Side-chain swaps in a nanobody against an Arcobacteraceae protein

A tyrosine sat in a loop of the target, between a serine and a methionine, with a strand and a helix completing the site. The target was a dinitrogenase iron-molybdenum cofactor biosynthesis domain-containing protein from Arcobacteraceae, and the binder was a nanobody. All structures and binding outcomes here were computed, not measured.

Target sequence: MRIVFPTVENLSYMSEVASSVKDANYFTVLNLSGQTISSVEMLENRNEDIVKLFKKNSFNALVTADTTGLPVEDLKKVGVSIFKEKNRKKVLALYSDFVQDKLTKI

Starting nanobody: EVQLLESGGGEVQPGGSLRLSCAASGFTFSNFEMSWYRQAPGKQREWVSVIGYSGSISYAESVKGRFTISRDNAKNTLYLQMSSLRAEDTAVYYCTSMNFSIRTGRLEKEYWGQGTLVTVKP

Here is the predicted structure of the unmutated complex.
Amino acid sequence: MRIVFPTVENLSYMSEVASSVKDANYFTVLNLSGQTISSVEMLENRNEDIVKLFKKNSFNALVTADTTGLPVEDLKKVGVSIFKEKNRKKVLALYSDFVQDKLTKI
Amino acid sequence: EVQLLESGGGEVQPGGSLRLSCAASGFTFSNFEMSWYRQAPGKQREWVSVIGYSGSISYAESVKGRFTISRDNAKNTLYLQMSSLRAEDTAVYYCTSMNFSIRTGRLEKEYWGQGTLVTVKP
Repeated sequence: MRIVFPTVENLSYMSEVASSVKDANYFTVLNLSGQTISSVEMLENRNEDIVKLFKKNSFNALVTADTTGLPVEDLKKVGVSIFKEKNRKKVLALYSDFVQDKLTKI
Repeated sequence: EVQLLESGGGEVQPGGSLRLSCAASGFTFSNFEMSWYRQAPGKQREWVSVIGYSGSISYAESVKGRFTISRDNAKNTLYLQMSSLRAEDTAVYYCTSMNFSIRTGRLEKEYWGQGTLVTVKP
């Protein structure tokens, strides 16, 4: 399972989530094996078509502070689960919220 | 008192190799996530690589296939073998250790070394 966080910094687990996908400099990607993080990837956000990007990379989930202007229905059609947490936190804290079912699923 | 002491930095030609070491003390090394970060002059700090306590390894895309992270828990030492070095690898490299719970998302401890300078000559 590949869970994606739009982030400001290139700091892996310690990156803060951006205020929106548009405002993110990077995508921080956690690759999961069960409930264990098997690897971390950092991708530069080049502002390409998000639906195409997620389909191309087989990303399964998006955790973001803001969904305004996102093509939510198109993302869902390609198998992406979308989670919202308005409080900007570090990737590690949001992953913990995700595992604990504390995030709002859209 | 926790200490992380980096060594092995220096000047090298493009295509060359260096091995960085980070000697750790003052905590139970085998229980910590260990990472390398770097900061080039005038640029933001960026993540390079992480090695988990269970041996899981990840690399930034810019260093994949050129850098190898490893740890020796008996010697409380983190390593970064760097090869095929390029001018863009010029930076101060920092050893970090983190004690956090993935289940809670809490960062209990975070430690940073003073850094070691790597200069890849043009």

Numbering ran sequentially along each chain, without an antibody scheme. Initially, the nanobody's framework met the target loop around N10 and L11, CDR2 lay against the strand at V40, and CDR3 reached M14 and the helix from L92 to Q100.

The first mutant swapped G to R at position 52 in CDR2, where glycine had no lasting target contact. Relative to the start, it was predicted to bind better. The arginine hydrogen-bonded to target Y13 and the backbone of S38, apparently bridging loop and strand. This became the running best.

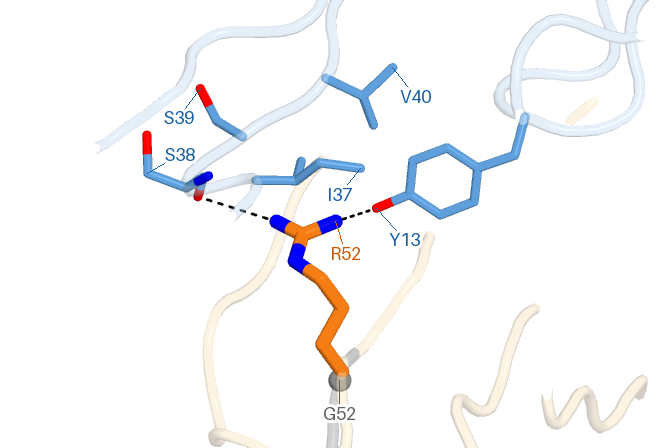
G to R at position 52, with the old residue gray, the new one orange, and target residues including Y13 and S38 blue. The close-ups each come from a single predicted structure, whose polar contacts are dashed; the text goes by what most predictions agree on, which may be fewer bonds.

In CDR3, L to E at position 107 replaced a leucine resting against target M14. The mutant was predicted to lose affinity. The glutamate formed a salt bridge with target K90, which seemingly could not repay the lost hydrophobic contact.

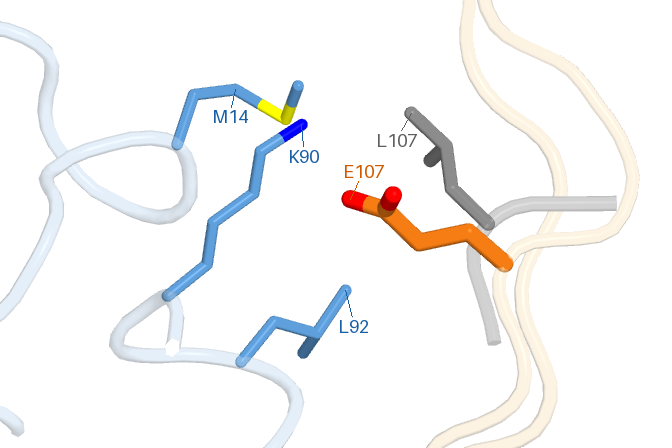
L to E at position 107, beside target M14, K90 and L92.

The next swap was S to Q at position 56, a CDR2 serine that grazed target I37 and S38. The computed outcome was a decline in binding. Glutamine made only glancing contact, while binder R52 lost both its hydrogen bonds to the target, a plausible cause.

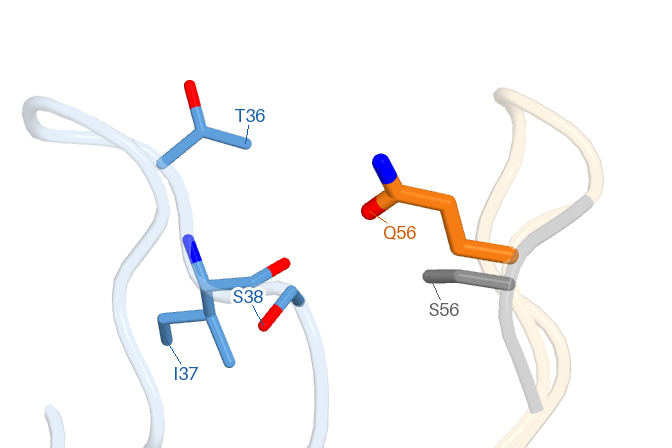
S to Q at position 56, beside target T36, I37 and S38.

Swapping G to Y at position 105 altered a CDR3 glycine whose backbone hydrogen-bonded to target S96. In the model, this seemed to hurt binding. Tyrosine kept that bond, added one to target Q35 and touched V99, but binder I102 lost its contacts with target Y95, S96 and Q100. Fitting the ring may have unsettled the loop.

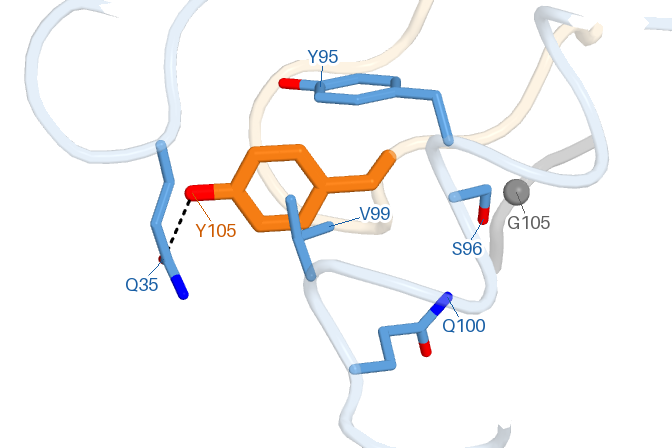
G to Y at position 105, with the old binder overlaid on the new pose near target Q35, S96 and V99.

With S to T at position 58, the change fell on a CDR2 serine that touched target V40 and hydrogen-bonded to its backbone. Compared with the running best, predicted binding was far worse. No reliable binding arrangement emerged, so crowding by the extra methyl group remained a guess.

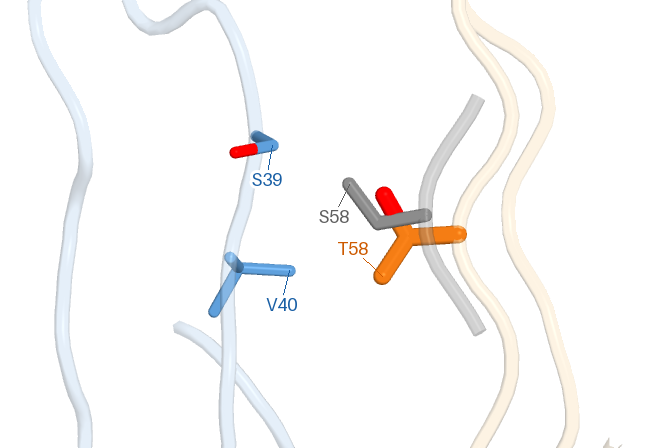
S to T at position 58, beside target S39 and V40.

Another mutant carried S to G at position 101, where the CDR3 serine only brushed target S96. It was expected to lose affinity. Glycine made no stable contact, and binder I102 lost its bond to target Q100 while binder L107 left target M14. A more flexible loop may have held those neighbors less firmly.

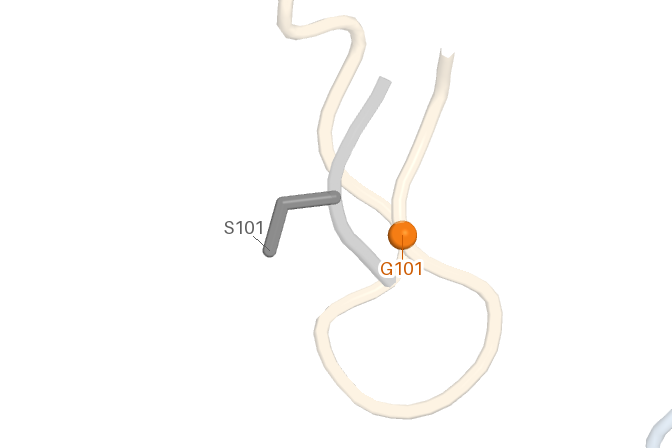
S to G at position 101 in close-up.

Then came R to A at position 52, replacing the arginine bonded to target Y13 and S38. The result was a steep decline in modelled binding. Alanine, like the original glycine, had no persistent contact and was presumably too short to reach.

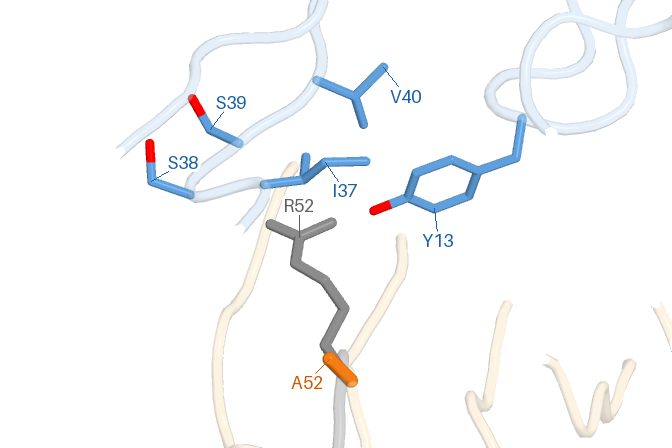
R to A at position 52, beside target Y13, I37 and S38.

Swapping F to G at position 100 took away a CDR3 ring that leaned on target L92. This appeared to hurt predicted binding badly. The complex could not be placed with confidence, though losing hydrophobic bulk against the helix was a reasonable explanation.

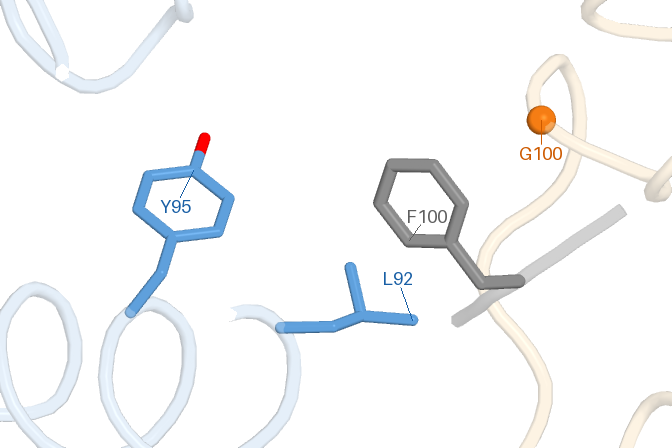
F to G at position 100, overlaid on the earlier pose near target L92 and Y95.

The swap of R to Y at position 52 put an aromatic side chain where arginine bonded to target Y13 and S38. Relative to the running best, it was predicted to bind far worse. No dependable pose resulted. Perhaps a rigid ring could not follow arginine's flexible path to the strand.

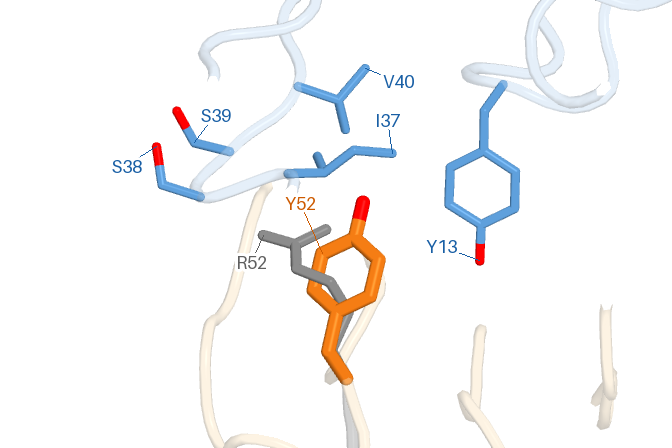
R to Y at position 52, beside target Y13, I37 and S38.

In CDR1, E to D at position 33 shortened a glutamate that only skimmed target Y13. The mutant was predicted to gain a great deal of affinity. Aspartate hydrogen-bonded to Y13, while binder R52 traded its bonds to target Y13 and S38 for packing against I37 and a bond to that residue's backbone. The shorter acid probably suited the tyrosine's position and freed arginine to settle along the strand. This mutant, carrying D33 and R52, became the running best.

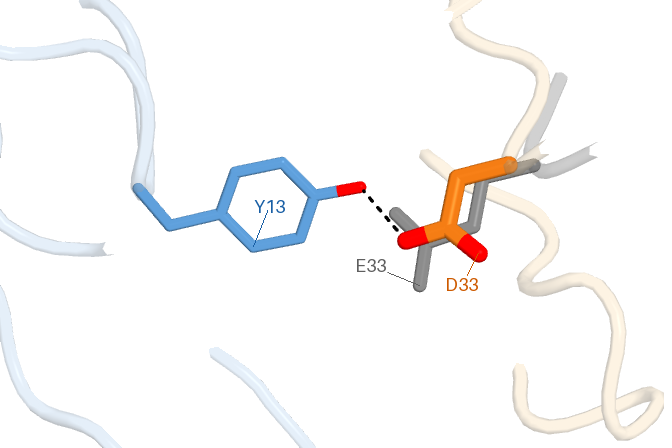
E to D at position 33, beside target Y13.

Next was F to P at position 100, whose ring now touched target L92 and S96. Computed binding fell sharply. The nanobody shifted, leaving proline just grazing target N10, and binder M98 and L107 lost packing too. As with glycine, the missing ring was a likely cause, possibly compounded by proline's constrained backbone.

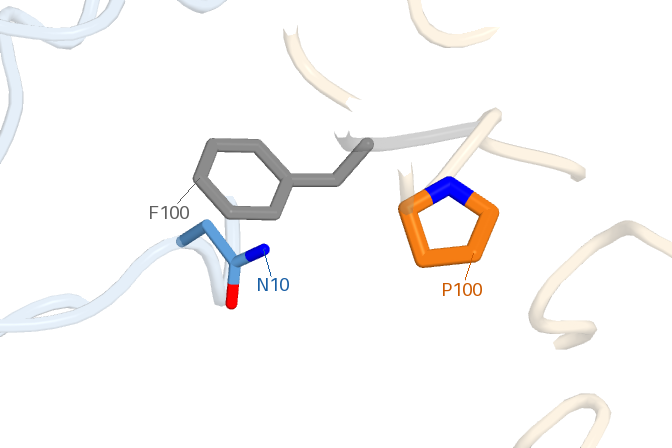
F to P at position 100, with the old binder overlaid on the new pose near target N10.

Swapping S to W at position 58 replaced the serine bonded to the backbone of target V40. In the prediction, this seemed very damaging to binding. Tryptophan spread over target Y13 and I37 through V40 and bonded to the S38 backbone. However, the serine's bond was gone, binder W47 left target V40 and M42, and binder R52 lost its bond to target I37. The new contacts apparently displaced more valuable ones.

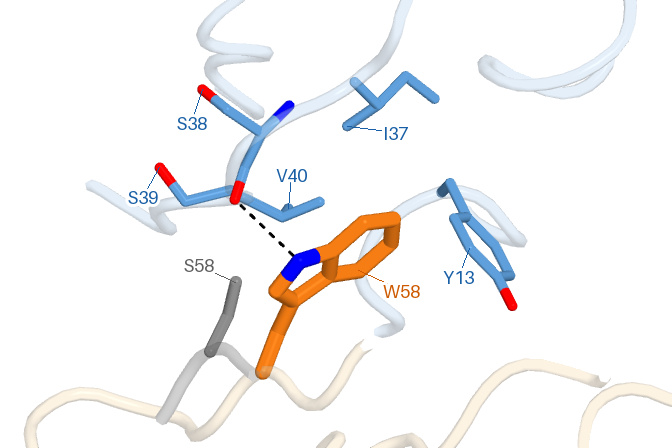
S to W at position 58, beside target Y13 and I37 through V40.

The swap of D to R at position 33 reversed the charge of the residue bonded to target Y13. Against the running best, the mutant was expected to bind far worse. It gave no trustworthy pose to explain why, although a long cation might have clashed with or repelled binder R52.

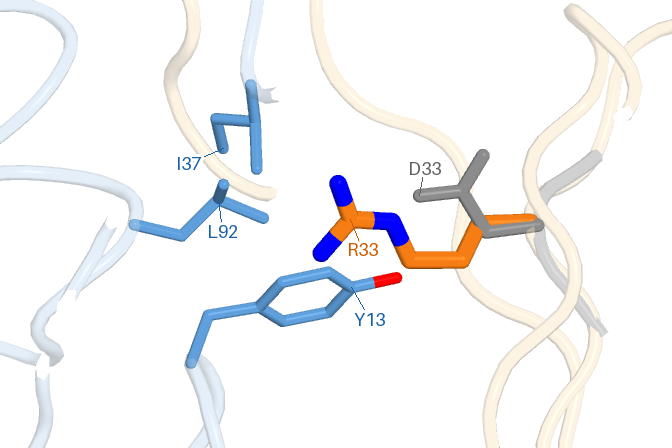
D to R at position 33, overlaid on the earlier pose near target Y13, I37 and L92.

In CDR3, E to I at position 110 replaced a glutamate lying against target M14. The mutant was predicted to lose much of its affinity. Its placement was uncertain, and the contacts did not explain the loss, since isoleucine ordinarily suits a methionine neighbor.

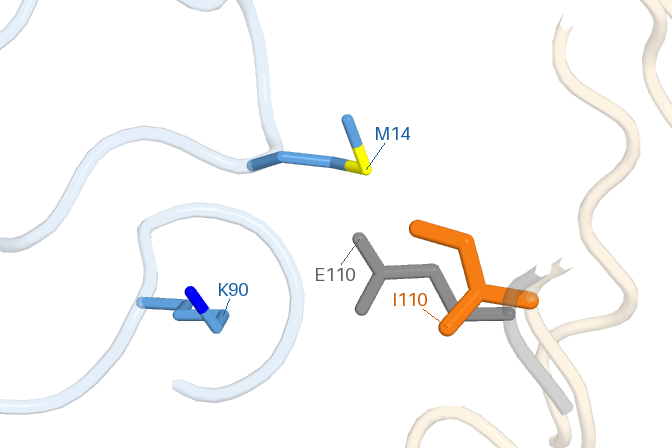
E to I at position 110, beside target M14 and K90.

With S to D at position 58, a charge replaced the hydroxyl bonded to target V40. The modelled outcome was a large drop in binding. Aspartate kept that backbone bond, but binder D33 lost its bond to target Y13, and binder R52 moved from target I37 back to Y13. The added acid may have disrupted their arrangement.

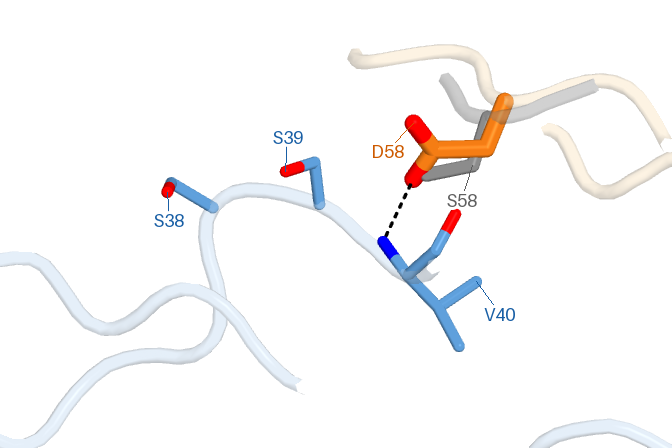
S to D at position 58, beside target S38, S39 and V40.

Swapping D to Y at position 33 exchanged the acid bonded to target Y13 for a ring. This looked very harmful to predicted binding. The two tyrosines touched without that hydrogen bond, while binder S58 and L107 lost packing on target V40 and M14, respectively. New polar contacts elsewhere apparently did not compensate.

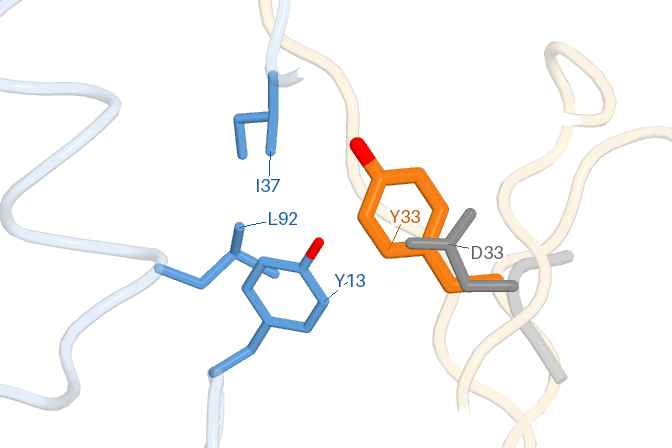
D to Y at position 33, beside target Y13, I37 and L92.

The best design overall combined G to R at position 52 with E to D at position 33. Its interface was confidently modelled, and it was predicted to bind far better than the start.

Final nanobody: EVQLLESGGGEVQPGGSLRLSCAASGFTFSNFDMSWYRQAPGKQREWVSVIRYSGSISYAESVKGRFTISRDNAKNTLYLQMSSLRAEDTAVYYCTSMNFSIRTGRLEKEYWGQGTLVTVKP

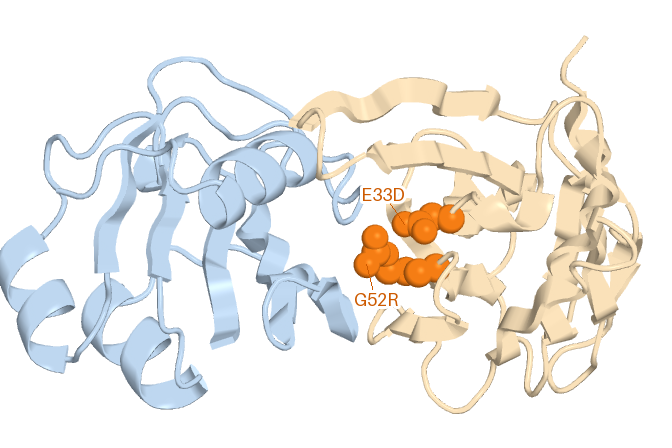
The final complex, with the target pale blue, the binder pale orange, and the changed side chains D33 and R52 as orange spheres.

For this target, the predictions favored a short acid at binder position 33 to bond with target Y13, arginine at 52 to reach the strand at I37, and a small, neutral serine at 58 against V40. In CDR3, they favored keeping aromatic F100 against the helix and L107 and E110 against target M14, with S101 and G105 apparently helping I102 stay on the helix. Binder Y37, R45, E46, W47 and M98 also met the target loop, but were never varied.

The predictions disfavored extra bulk or charge at position 58, longer or aromatic side chains at 33, alanine or tyrosine at 52, and removal of the ring at 100. They also argued against gaining a contact at one position at the cost of those its neighbors already made.